Target, a YgiT-type zinc finger protein from Xaviernesmea rhizosphaerae (possibly a single domain of it): MLAKAPRLSTANEFGALIRVRCHGCRTRRHYRPLDLIAVFDNIPVLDLAPRFRCQKCSSAEFVQAEIWLPWPNEWPGLEIRELVRVDTVRRPVWKDVKV

Starting nanobody (VHH): QVQLQESGGGLVQAGGSLRLSCAASGNTSSILLNGWYRQAPGKERELVASISSGGSTNYADSVKGRFTISRDNAKNTVYLQMNSLKPEDTAVYYCAALVSVNDGSGRPVAVQFLYWGQGTQVTVSS

The site combines the target's N-terminal loop (Met1 to Pro6), helical Glu13 and Phe14, a strand carrying Gln64, Glu66 and Ile67, and the loop residue His23. The binder's CDR3 meets the loops and strand, while CDR1, CDR2 and framework residues gather around the helix. Numbering is sequential along each chain and follows no antibody scheme. All structures and binding outcomes here are computed, not measured. Each candidate is compared with the parent, the best design so far.

The first candidate carries p.Val109Thr in CDR3, where the valine rests against target His23 and Gln64. Computed binding stays about level, and the parent is retained. The threonine only grazes target Glu66, while binder Leu33 gains contact with target Leu69, and binder Ala110 with target Gln64. These gains may offset the lost packing.

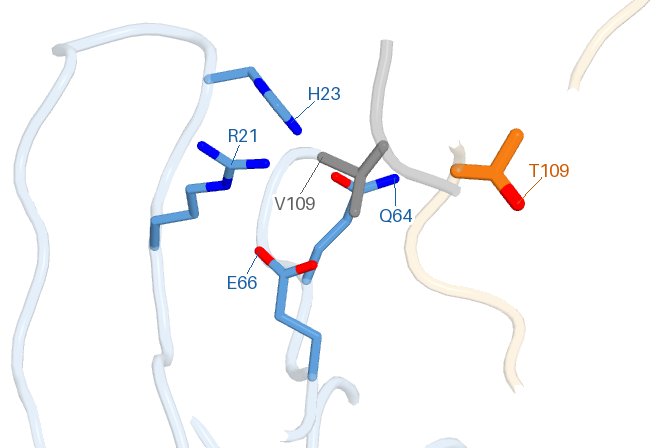
The p.Val109Thr change, with the old side chain in gray, the new one in orange, and target Arg21, His23, Gln64 and Glu66 in blue. Dashes in these pictures mark polar contacts in a single prediction; only those that persist from model to model count as bonds in the text.

With p.Val109Glu, an acid replaces the same valine beside target His23 and Gln64. The change is predicted to be tolerated, without benefit, and is not kept. The glutamate makes only marginal contact with those two residues, suggesting that the valine's packing contributes little.

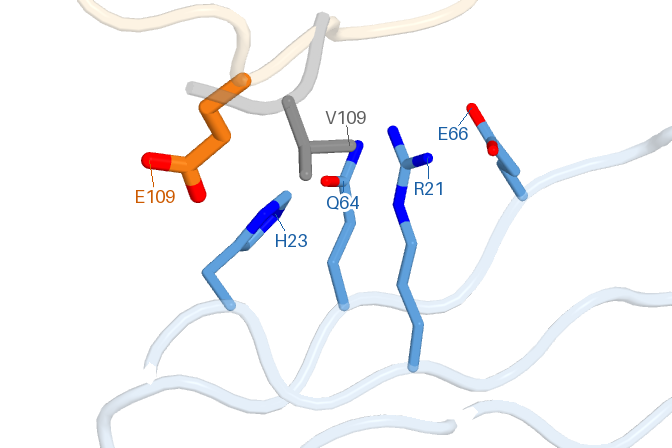
The p.Val109Glu change beside target Arg21, His23, Gln64 and Glu66.

One position along CDR3, p.Ala110Val enlarges an alanine that just brushes target Gln64. This candidate is predicted to bind more tightly and becomes the parent. Val110 lies against target Glu66 and makes a backbone hydrogen bond to target Gln64, and binder Pro108 gains one to target His23. Beta-branched residues favor an extended backbone, so valine may hold this stretch in a shape that suits the target's strand.

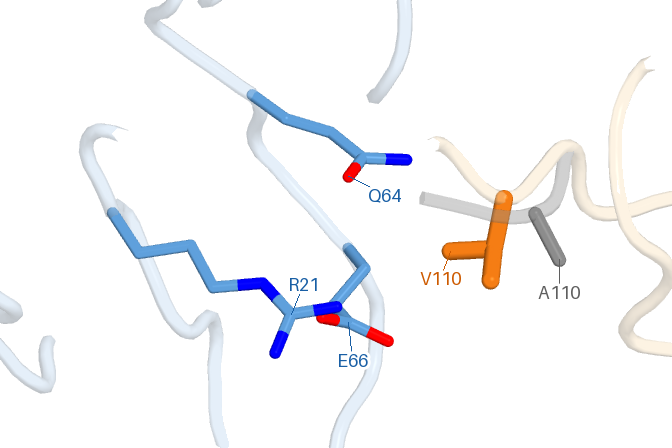
The p.Ala110Val change with target Arg21, Gln64 and Glu66.

In p.Pro108Arg, arginine replaces the CDR3 proline that sits against target His23 and shares a backbone hydrogen bond with it. Predicted binding is essentially unchanged, so proline stays. Arg108 makes a backbone hydrogen bond to target Arg21, and binder Arg107 takes over the one to target His23. The loop seems able to trade backbone partners at little cost.

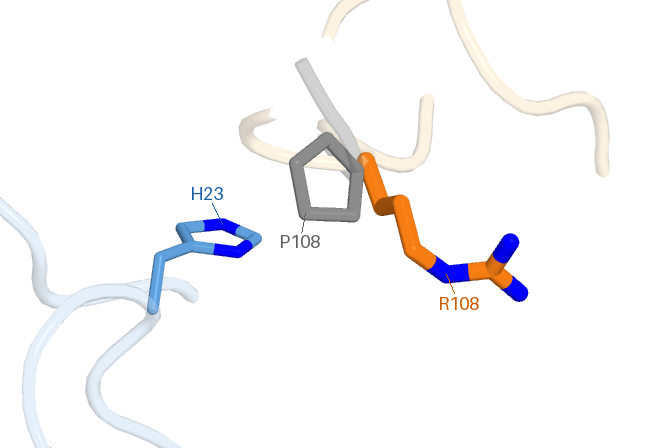
The p.Pro108Arg change next to target His23.

In CDR1, p.Leu33Ile alters a leucine that contacts target Phe14 and Leu69. Computed binding goes up, and the change is carried forward alongside Val110. Isoleucine touches the same two residues, and binder Leu98 now also reaches target Phe14. Moving the branch closer to the backbone probably lets the hydrophobic side chains fit more closely around that ring.

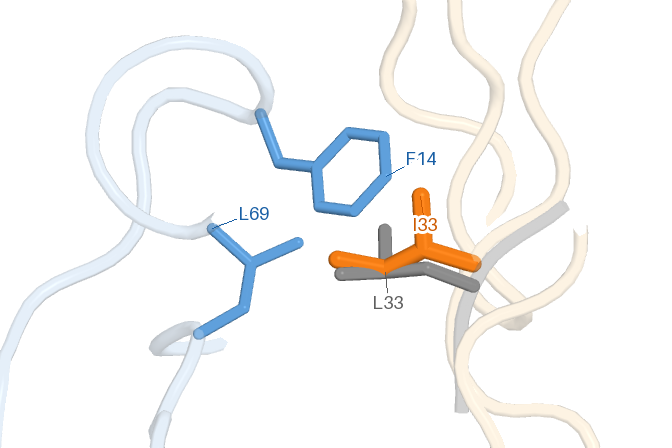
The p.Leu33Ile change with target Phe14 and Leu69.

The p.Val109Thr change returns on this parent, whose Val109 leans on target His23. The candidate is neither a better nor a poorer predicted binder and is set aside. Threonine contacts target His23 and Gln64, and its similarity to valine in size and branching may explain the even result.

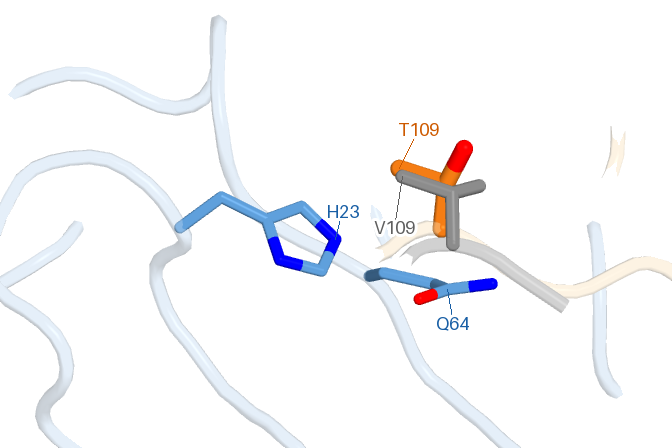
The p.Val109Thr change near target His23 and Gln64.

The next candidate, p.Ile33Pro, replaces the CDR1 isoleucine lying against target Phe14 and Leu69. It is predicted to bind far more weakly and is dropped. The binder cannot be placed reliably on the target, so there are no new contacts to interpret. Proline restricts the backbone and lacks an amide hydrogen, which could distort CDR1 as well as remove isoleucine's packing.

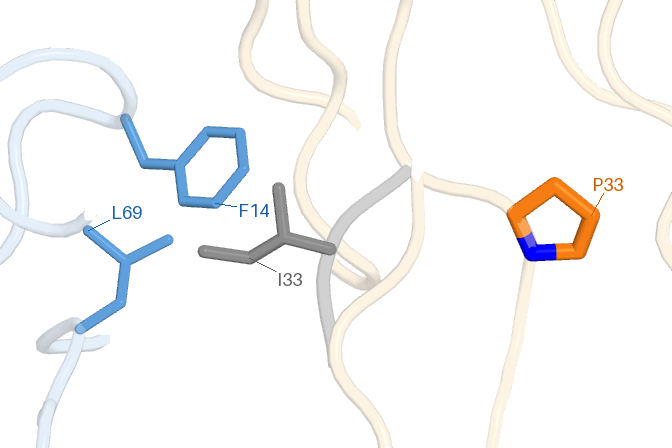
The p.Ile33Pro variant laid onto the parent's pose, with target Phe14 and Leu69.

In CDR3, p.Leu114Met changes a residue that touches target Thr10 and Phe14 and forms a backbone-to-backbone hydrogen bond with target Lys4. Computed binding holds steady, and leucine is retained. Methionine preserves these contacts and adds target Pro6, while binder Tyr37 loses its packing against target Glu13. A flexible, nonpolar chain of similar size appears to do the same job.

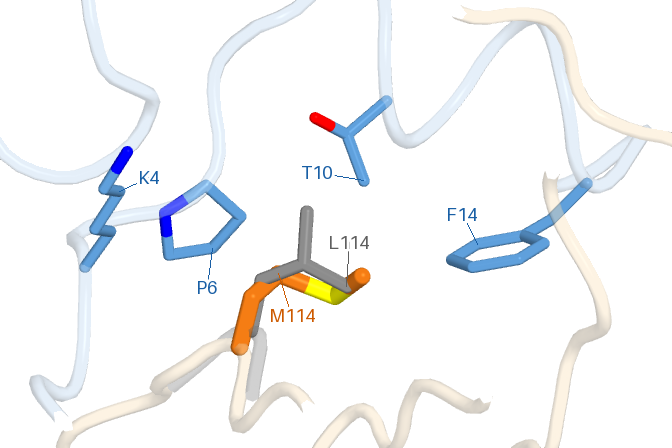
The p.Leu114Met change among target Lys4, Pro6, Thr10 and Phe14.

With p.Ile33Trp, an indole ring takes the place of the isoleucine contacting target Phe14 and Leu69. This is predicted to be severely damaging, and the parent stands. No dependable bound arrangement emerges, leaving the cause uncertain. Tryptophan may simply be too large for a space that accommodates leucine or isoleucine.

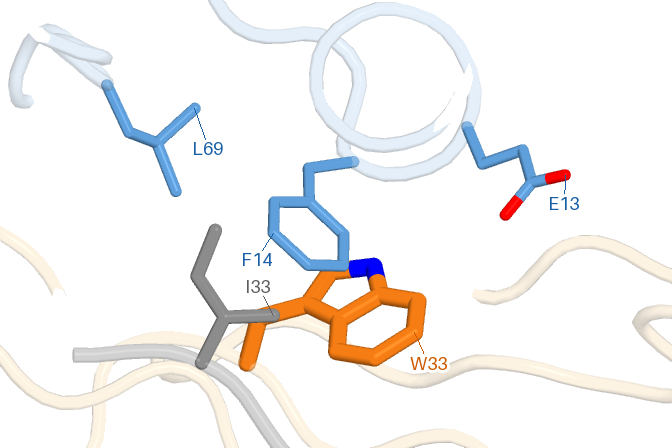
The p.Ile33Trp change with target Glu13, Phe14 and Leu69.

The p.Val110Ile candidate adds a carbon to the CDR3 valine that meets target Glu66 and makes a backbone hydrogen bond to target Gln64. It is predicted to bind about as tightly as the parent, which keeps its valine. Isoleucine retains the hydrogen bond but not the contact with Glu66. This fits the idea that beta branching and backbone geometry matter more here than side-chain packing.

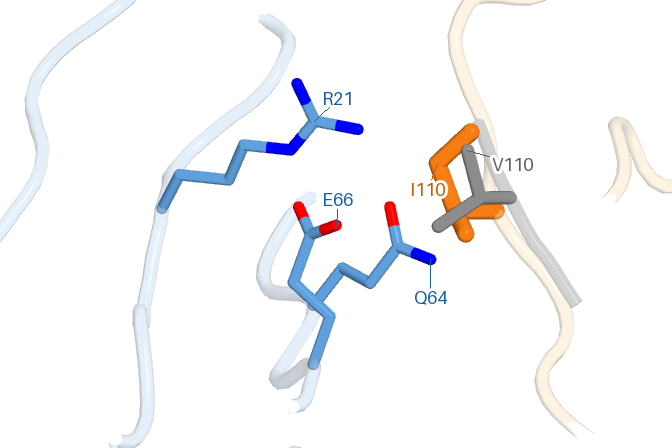
The p.Val110Ile change beside target Arg21, Gln64 and Glu66.

In CDR2, p.Ser50Leu puts a larger, hydrophobic residue where serine touches target Phe14. Computed binding goes down sharply, and the change is discarded. Leucine still contacts that ring, but binder Tyr37 and Leu47 lose it, and binder Leu114 loses target Thr10. The extra bulk probably keeps the target's helix from settling against the framework.

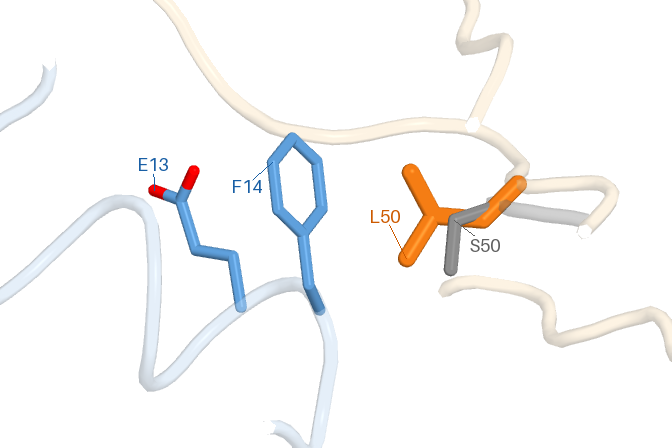
The p.Ser50Leu change with target Glu13 and Phe14.

The p.Gln112Trp change replaces a CDR3 glutamine that lies along target Glu66 and Ile67 and hydrogen-bonds to the backbone of the latter. The result is a much poorer predicted binder, so glutamine stays. Tryptophan spreads over target Pro6, Val45, Ala65, Glu66 and Ile67, but the hydrogen bond is gone. Binder Val110 also loses its bond to target Gln64, and binder Leu114 its contact with target Thr10. Broader packing apparently cannot make up for the polar links to the strand.

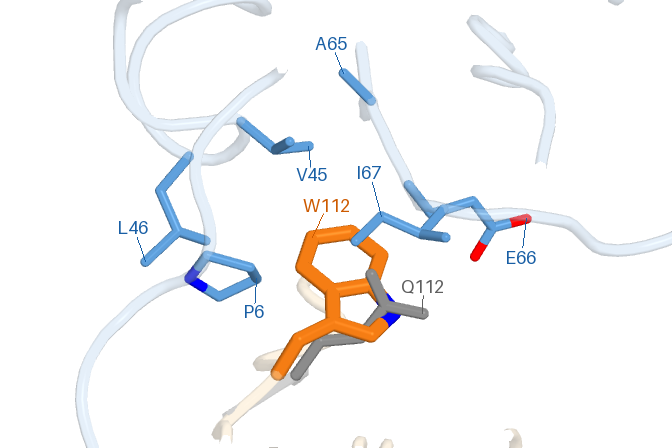
The p.Gln112Trp change among target Pro6, Val45, Leu46, Ala65, Glu66 and Ile67.

In p.Leu114Tyr, an aromatic residue replaces the leucine that contacts target Thr10 and Phe14 and pairs with the backbone of target Lys4. Much weaker binding is predicted, and the candidate is not kept. Tyrosine holds the backbone bond and lies against target Lys4, Ala5, Pro6 and Thr10, but no longer meets Phe14. Elsewhere, binder Ser50 gains a hydrogen bond to the backbone of target Phe14, and binder Ser52 reaches target Leu69. The ring may fit poorly beside the helix, shifting the interface in a way these gains do not repay.

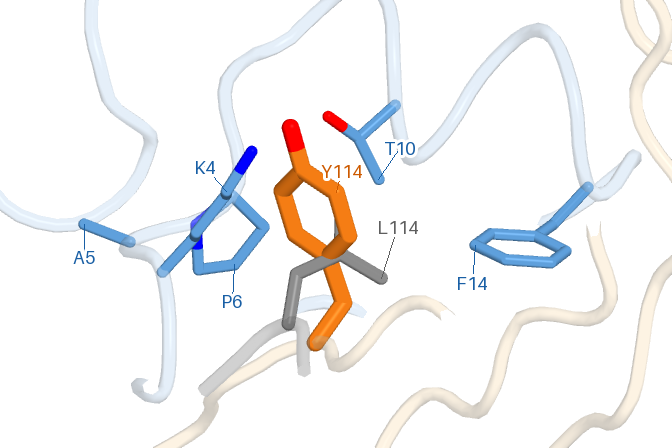
The p.Leu114Tyr change with target Lys4, Ala5, Pro6, Thr10 and Phe14.

Near the start of CDR3, p.Leu98Asp substitutes an acid for the leucine touching target Pro6, Phe14 and Ile67. Computed binding goes down steeply, and the parent is unchanged. The modelled complex is too uncertain to give contacts. A likely reason is that a short, charged side chain both loses the hydrophobic packing and is costly to bury among nonpolar neighbors.

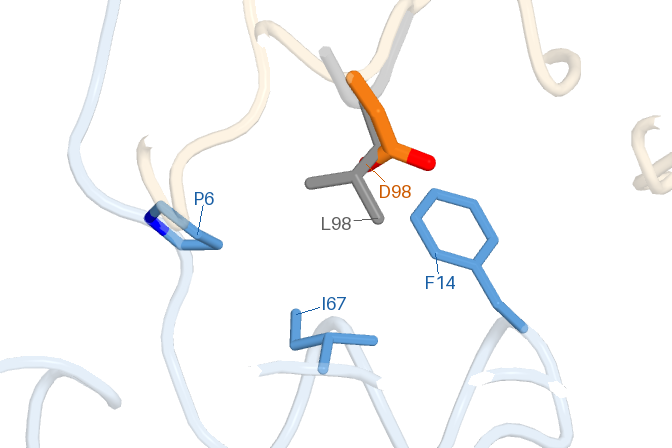
The p.Leu98Asp variant laid onto the parent's pose, with target Pro6, Phe14 and Ile67.

In CDR2, p.Asn58Lys replaces an asparagine that hydrogen-bonds to the backbone of target Glu13. The change is predicted to be advantageous and joins Ile33 and Val110 in the parent. Lysine keeps the bond and also rests against target Phe14 and Gly15. Its long aliphatic stem probably supplies packing that asparagine cannot; no salt bridge is seen.

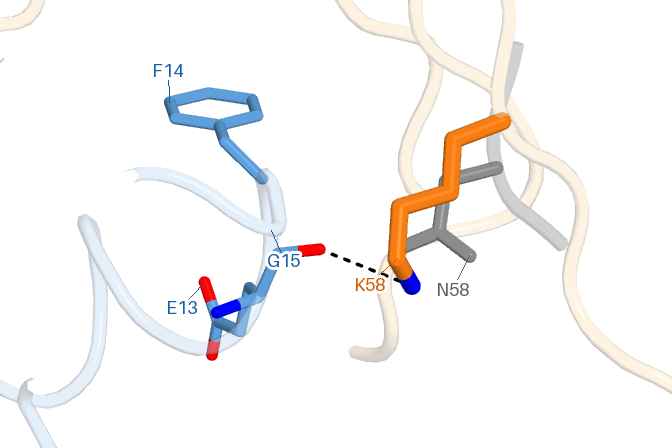
The p.Asn58Lys change beside target Glu13, Phe14 and Gly15.

The p.Ser100Gln candidate lengthens a CDR3 serine that has no consistent contact with the target. Computed binding hardly moves, and serine remains. Glutamine only skims target Glu66 and Ile67, presumably too lightly to matter.

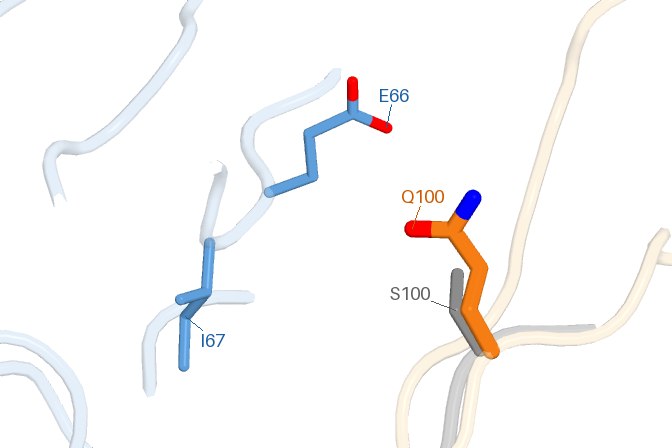
The p.Ser100Gln change near target Glu66 and Ile67.

On the current parent, p.Val109Thr again replaces the valine, here in contact with target His23 and Gln64. It is predicted to be tolerated but brings no gain and is not adopted. Threonine keeps only the His23 contact, further suggesting that the exact packing at this position counts for little.

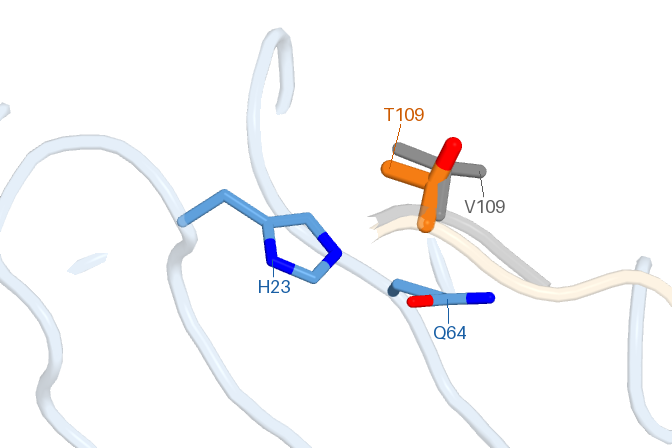
The p.Val109Thr change with target His23 and Gln64.

With p.Phe113Tyr, a hydroxyl is added to the CDR3 ring that sits against target Ala3. The candidate and parent are comparable predicted binders, and phenylalanine stays. Tyrosine makes only glancing contact with target Lys4 and Pro6, so this residue's contact with Ala3 seems dispensable.

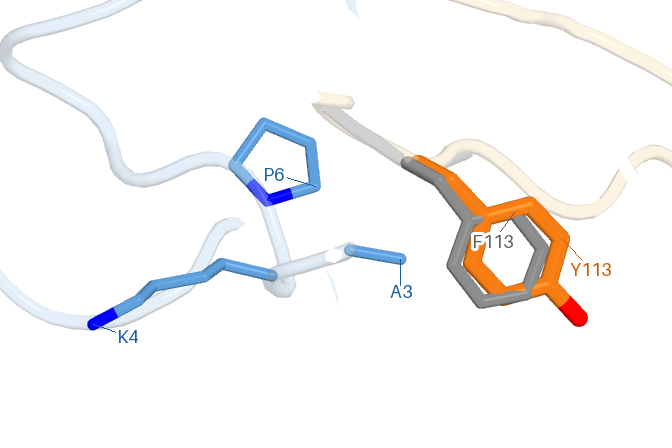
The p.Phe113Tyr change near target Ala3, Lys4 and Pro6.

The best design combines p.Leu33Ile, p.Asn58Lys and p.Ala110Val. It is a far better predicted binder than the starting nanobody, and its interface is modelled with confidence.

Final sequence: QVQLQESGGGLVQAGGSLRLSCAASGNTSSILINGWYRQAPGKERELVASISSGGSTKYADSVKGRFTISRDNAKNTVYLQMNSLKPEDTAVYYCAALVSVNDGSGRPVVVQFLYWGQGTQVTVSS

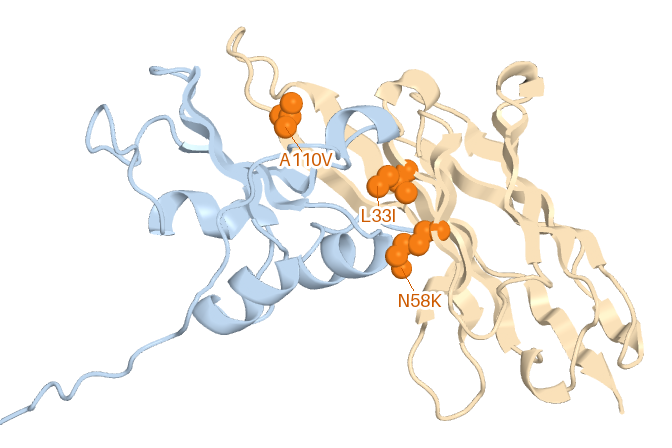
The whole final complex, with the target in pale blue, the binder in pale orange and the side chains that differ from the start as orange spheres.

The predictions favor a binder that fits closely around target Phe14, using Ile33, Tyr37, Leu47, Ser50, Lys58, Leu98 and Leu114. Medium-sized nonpolar side chains suit the core of this group: isoleucine over leucine at 33, leucine at 98, and leucine or methionine at 114. Position 50 appears to need a small residue. At 58, the preference is for lysine, which adds packing while holding the backbone of target Glu13. Binder Tyr37, which also hydrogen-bonds to that glutamate, and Leu47 are not varied, so their preferences are untested.

Along CDR3, the predictions favor preserving hydrogen bonds that involve the backbone: binder Val110 to target Gln64, binder Gln112 to target Ile67, and binder Leu114 to target Lys4. A beta-branched residue suits 110, and glutamine suits 112. Binder positions 100, 108, 109 and 113 accept the substitutions tried without predicted gain. The changes to avoid are proline at 33, an acid at 98, and added bulk in the form of tryptophan at 33 or 112, leucine at 50 or tyrosine at 114, even where the larger side chain touches more of the target.